Researcher: A tryptophan ends the chain of our target, a DUF1877 family protein from Actinomycetes, and lies within the binding site. We start from a 72-residue minibinder.

Target: MTLRVHTVLFDQDREMTLLDDLAPGADFAGFESFRTTVWGSDAMRALGARYFPVLNGENMLTVLPEEVADFLHECATVEAHLAEIAPHTDPQHSHGWHVEEISGRLATIQAAAERALEVGGGVLIW

Starting binder: NVPFDEMPFRLRMTLLFGGLSFKFDIRVNLDGSEALVRIEAPPGTPPELLASVREIGELARRRTAAEVKAMQ

Modeller: All structures and binding outcomes here are predicted, not measured. The binder's first strand pairs with the target's Met16 to Asp20 stretch, while its helix covers the target's Trp126.

Researcher: Round one makes the helix replacements L59F, R63M and A70Q. Leu59 packs against target Met1, Arg4 and Trp126. Arg63 forms a salt bridge with target Glu32 and touches Met60 and Trp126, while Ala70 grazes target Asn59. Would you agree this variant binds better?

Modeller: No, it is predicted to bind worse, so the start stays. Its placement is uncertain, but crowding and a lost salt bridge are plausible causes.

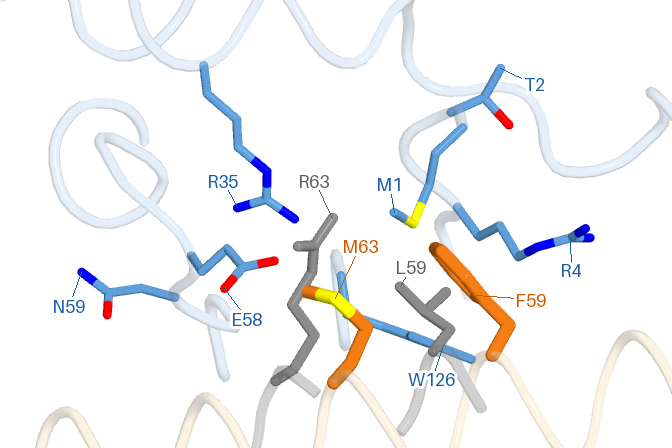
R63M and L59F near target Met1, Arg4 and Trp126, with old side chains gray, new ones orange and target residues blue. Dashes in these pictures mark polar contacts in a single prediction; the discussion ignores those that don't recur across predictions.

Researcher: Take L16R and F17K, in the strand. Leu16 lies against target Thr17 and Leu19, with backbone hydrogen bonds to Leu18 and Asp20. Phe17 only brushes that aspartate. What happens to affinity?

Modeller: Predicted affinity rises greatly, and both carry forward. Arg16 keeps the leucine's contacts, while Lys17 gains a salt bridge to target Asp20. Positive charge probably suits this acidic stretch, though the replacements share the credit.

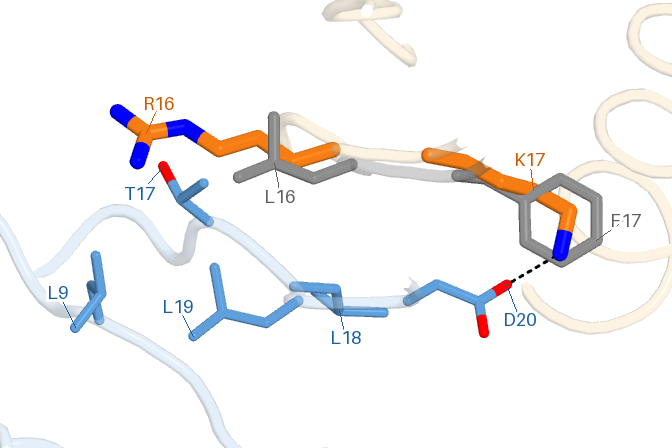
L16R and F17K beside target Thr17, Leu19 and Asp20.

Researcher: Now L15F and G18D. Strand residue Leu15 rests on target Leu18 and Asp20, and loop residue Gly18 skims Asp20. Which binds more strongly, this or the best design so far?

Modeller: The best design so far, by a wide predicted margin. Contacts at both positions look unchanged, although the new aspartate may repel target Asp20.

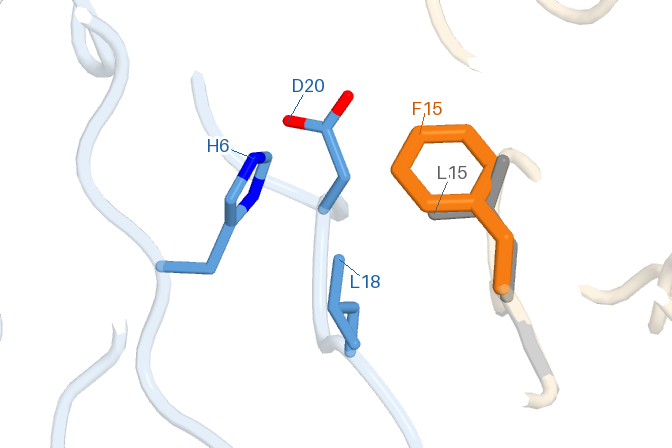
L15F with target His6, Leu18 and Asp20.

Researcher: Consider T14Y, E55W and R63Y. Thr14 pairs through its backbone with target Met16 and Leu18. In the helix, Glu55 bridges to target Arg4, and Arg63 to Glu32. Does the variant retain less affinity?

Modeller: No, about the same is predicted, and it isn't adopted. Tyr14 preserves the pairing. Both salt bridges go, but Tyr63 still covers target Trp126 and hydrogen-bonds to Arg35, whose charge opposed the old arginine. That may compensate.

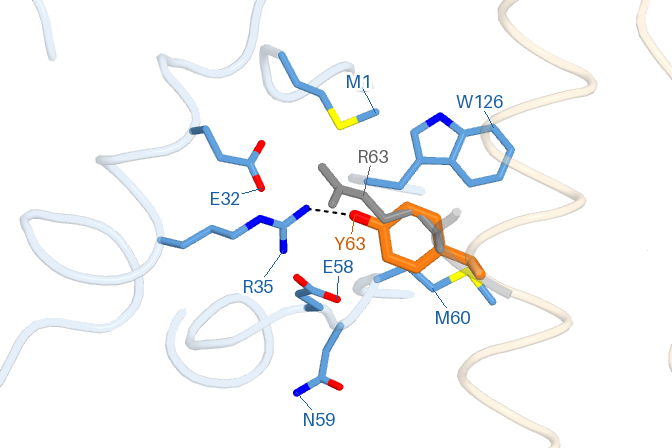
R63Y among target Glu32, Arg35, Met60 and Trp126.

Researcher: How do R12Y, E55D and A60V alter the interaction? Strand residue Arg12 pairs with target Glu15, Glu55 with target Arg4, and helix residue Ala60 sits on target Trp126.

Modeller: It is greatly diminished in the prediction. Val60 still meets the tryptophan, but Tyr12 hardly reaches the target and the shorter Asp55 makes no lasting contact. Losing both charge pairs may contribute.

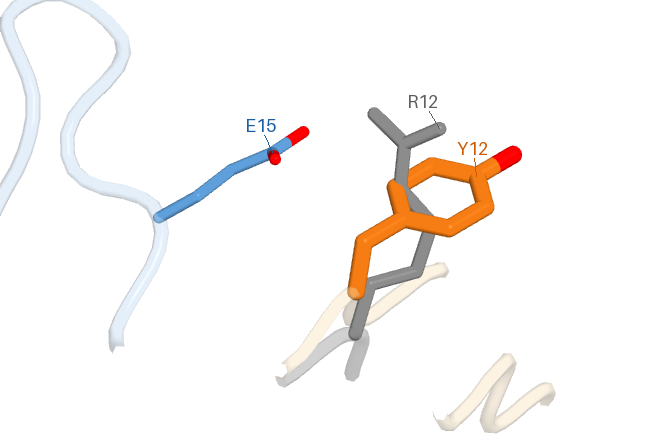
R12Y beside target Glu15.

Researcher: L59A and R63P replace two helix residues lying on target Trp126. Suppose I claim stronger binding.

Modeller: I disagree: predicted binding is far worse, with no reliable placement. Alanine offers less hydrophobic surface, and proline probably disrupts the helix.

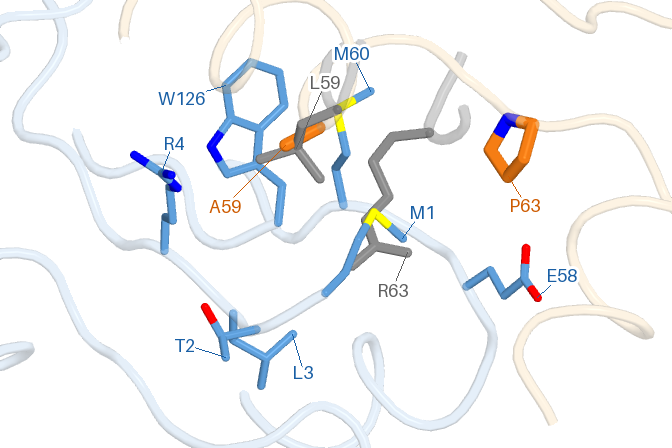
R63P and L59A, laid onto the earlier design's pose, near target Met1, Arg4 and Trp126.

Researcher: R12T removes the arginine paired with target Glu15, and I56L changes a helix residue touching target Trp126. What does that do to affinity?

Modeller: It leaves predicted affinity about level, so neither is kept. Thr12 hydrogen-bonds to target Glu15, perhaps standing in for the salt bridge. Leu56 additionally reaches target Arg4 and His6, without evident net benefit.

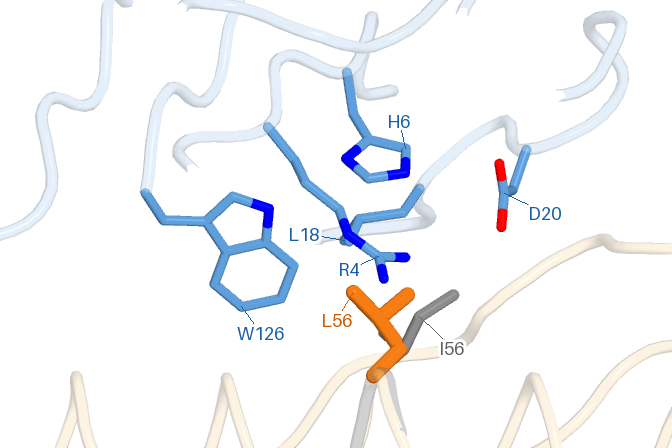
I56L with target Arg4, His6 and Trp126.

Researcher: Rank L15E with A60S against the best design so far. Leu15 contacts target Leu18 and Asp20, and Ala60 target Trp126.

Modeller: The existing design is predicted to bind far more strongly. The variant has no dependable pose. Both replacements put polar groups against hydrophobic surface, and the glutamate may also repel target Asp20.

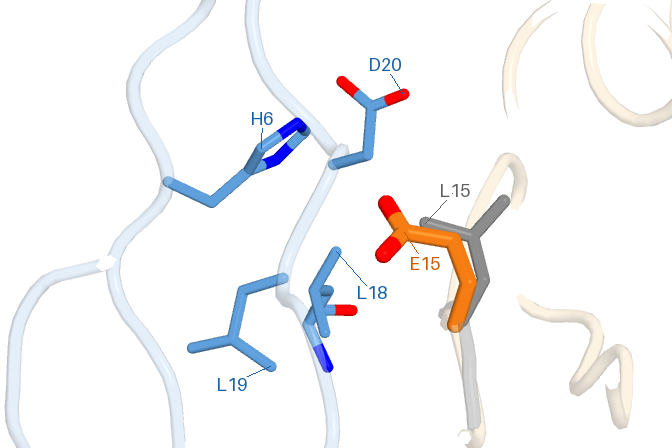
L15E, laid onto the earlier design's pose, near target Leu18 and Asp20.

Researcher: Next come G44D, A60M and M71A. Loop residue Gly44 and helix residue Met71 have no persistent target contact, while Ala60 touches target Trp126. Is affinity lower?

Modeller: No, it is predicted to be much higher, and all three carry forward. The binder's Met60 reaches both Trp126 and the target's own Met60, and Arg63 gains a salt bridge to target Glu58. The longer, flexible side chain probably fills hydrophobic space. The other two still make no steady contact, though their contribution isn't separated.

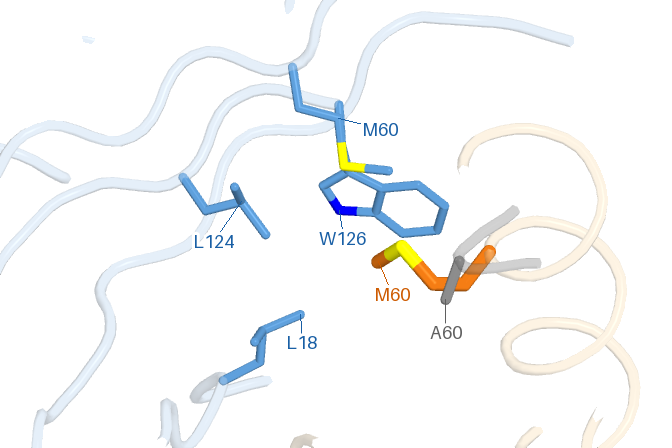
A60M with target Leu18, Met60, Leu124 and Trp126.

Researcher: What is the effect of R16M and R63L? Arg16 lies on target Thr17 and Leu19, and Arg63 now bridges target Glu32 and Glu58.

Modeller: The modelled interaction is much weaker. Met16 keeps the strand contacts and Leu63 still covers target Trp126, but both salt bridges vanish. Removing two positive charges near an acidic surface is a likely cause.

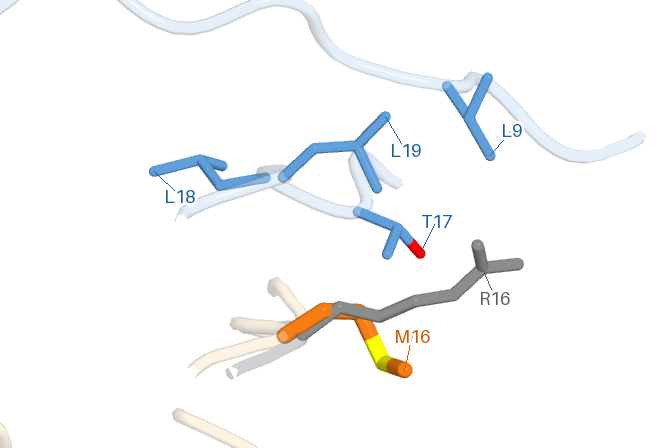
R16M beside target Leu9, Thr17 and Leu19.

Researcher: R12H, R16I and E67F alter the bridge to target Glu15, the residue on target Thr17 and Leu19, and a helix glutamate hydrogen-bonded to the backbone of target Met60. A better binder: agree or disagree?

Modeller: Disagree, it is predicted to be far worse. Ile16 holds its contacts, but His12 and Phe67 only graze the target. The lost polar bonds probably matter.

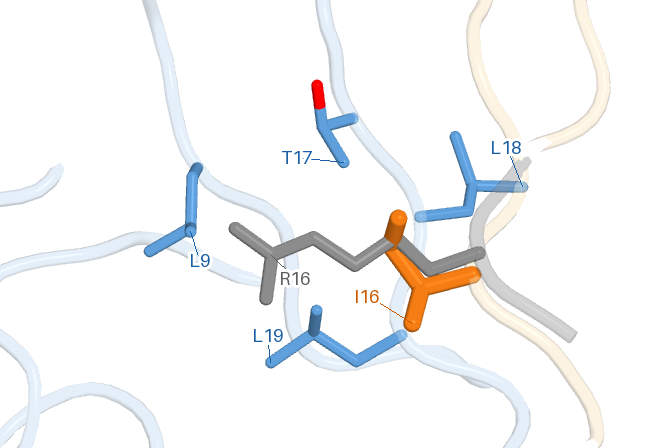
R16I with target Thr17, Leu18 and Leu19.

Researcher: What do L11V and M60Q do to affinity? Strand residue Leu11 brushes target Met60, and the binder's Met60 rests on that methionine and target Trp126.

Modeller: They reduce it sharply in the prediction, leaving the pose uncertain. Glutamine is about as long as methionine, so its polar amide may be the problem, though the valine could contribute.

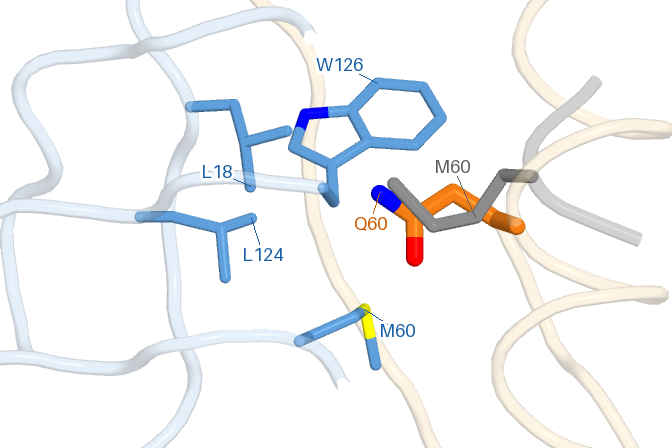
M60Q near target Met60, Leu124 and Trp126.

Researcher: Compare I56T plus E67W with the best design so far. Ile56 touches target Trp126, while Glu67 contacts target Asn59 and the Met60 backbone. Which is stronger?

Modeller: The best design so far is predicted to be stronger. Thr56 keeps the tryptophan contact and hydrogen-bonds to target Arg4, but Trp67 loses the backbone bond. As with phenylalanine, a ring seems a poor substitute there.

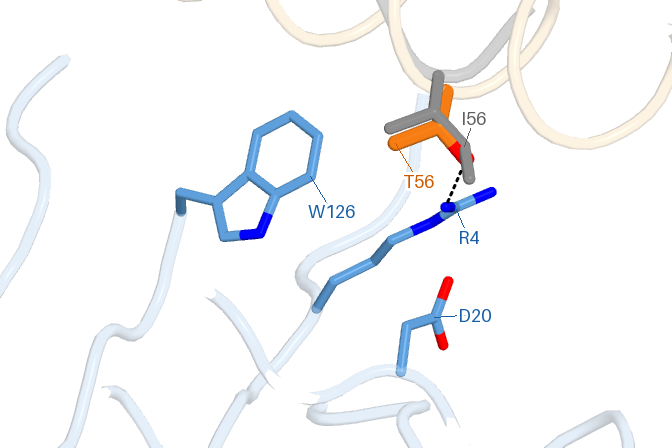
I56T with target Arg4, Asp20 and Trp126.

Researcher: M13A shortens a strand residue lying on target Leu18, and R63A the arginine bridging target Glu32 and Glu58. Does less affinity remain?

Modeller: Yes, far less is predicted. Ala13 touches target Met16 instead. Ala63 forms no salt bridges, and the binder's Ile56 slips off target Trp126, suggesting a looser helix fit.

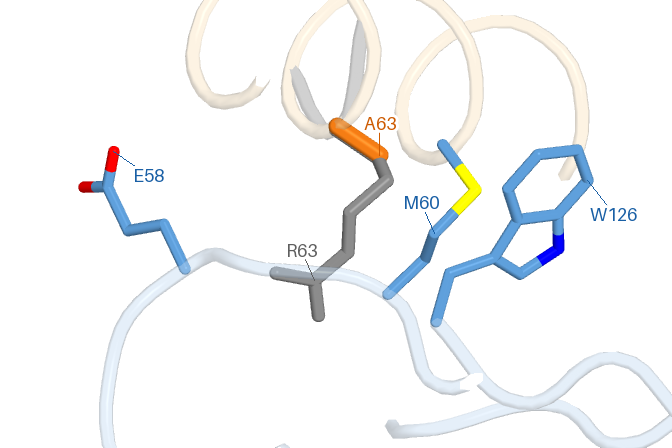
R63A, with the old binder laid onto the new pose, near target Glu58, Met60 and Trp126.

Researcher: How do M13F and T14W change the interaction? Met13 contacts target Leu18, and Thr14 lies on target Thr17 while pairing backbones.

Modeller: They leave its predicted strength essentially unaltered and aren't kept. Phe13 adds target Met16, and Trp14 adds Glu15. The backbone bonds persist, which may explain why position 14 tolerates large rings.

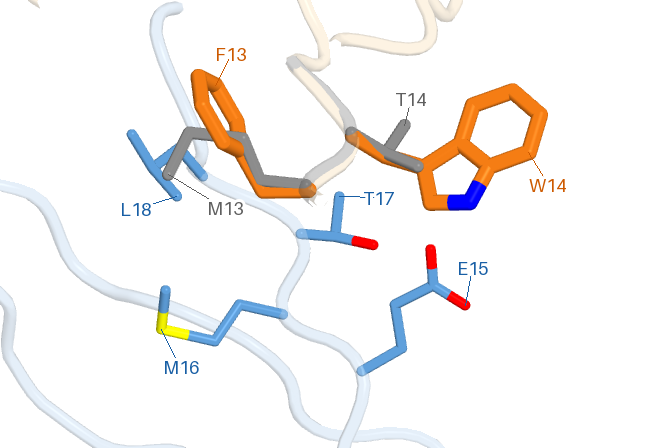
T14W and M13F along target Glu15, Met16, Thr17 and Leu18.

Researcher: K17S and I56Y replace the lysine paired with target Asp20 and the isoleucine on target Trp126. Do you accept that this binds better?

Modeller: No, predicted binding is far worse. Tyr56 gains hydrogen bonds to target His6 and Trp126, but Ser17 loses contact and the two Met60 side chains separate. The missing salt bridge or the tyrosine's bulk could be responsible.

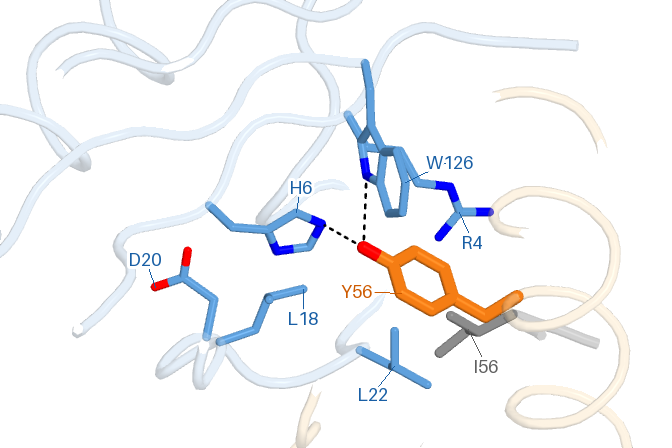
I56Y among target Arg4, His6, Leu18 and Trp126.

Researcher: Which design is best overall?

Modeller: The one carrying L16R, F17K, G44D, A60M and M71A. It has a confidently modelled interface and is predicted to bind far better than the start.

Final binder: NVPFDEMPFRLRMTLRKGGLSFKFDIRVNLDGSEALVRIEAPPDTPPELLASVREIGELMRRRTAAEVKAAQ

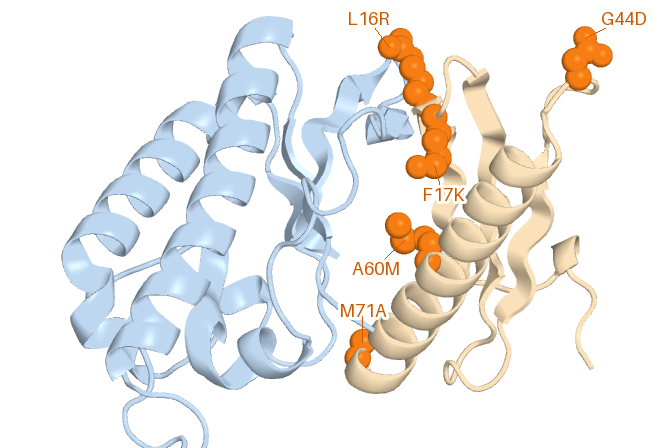
The final complex, with the target pale blue, the binder pale orange and side chains that differ from the start as orange spheres.

Researcher: What does this target want from a binder?

Modeller: The predictions favor a strand paired through binder positions 14 and 16, with Leu15 retained, Arg16 and Lys17 near target Asp20, and a hydrogen-bond donor at 12 for target Glu15. On the helix they favor aliphatic side chains at 56 and 59 and methionine at 60, covering target Trp126. Arg63 suits target Glu32 and Glu58, although tyrosine was tolerated in one combination, and Glu67 suits the target's Met60 backbone.

They disfavor acids near target Asp20, polar residues at binder position 60, proline or aliphatic replacements at 63, and rings at 67. Since the replacements always come in groups, each single-position preference remains an inference.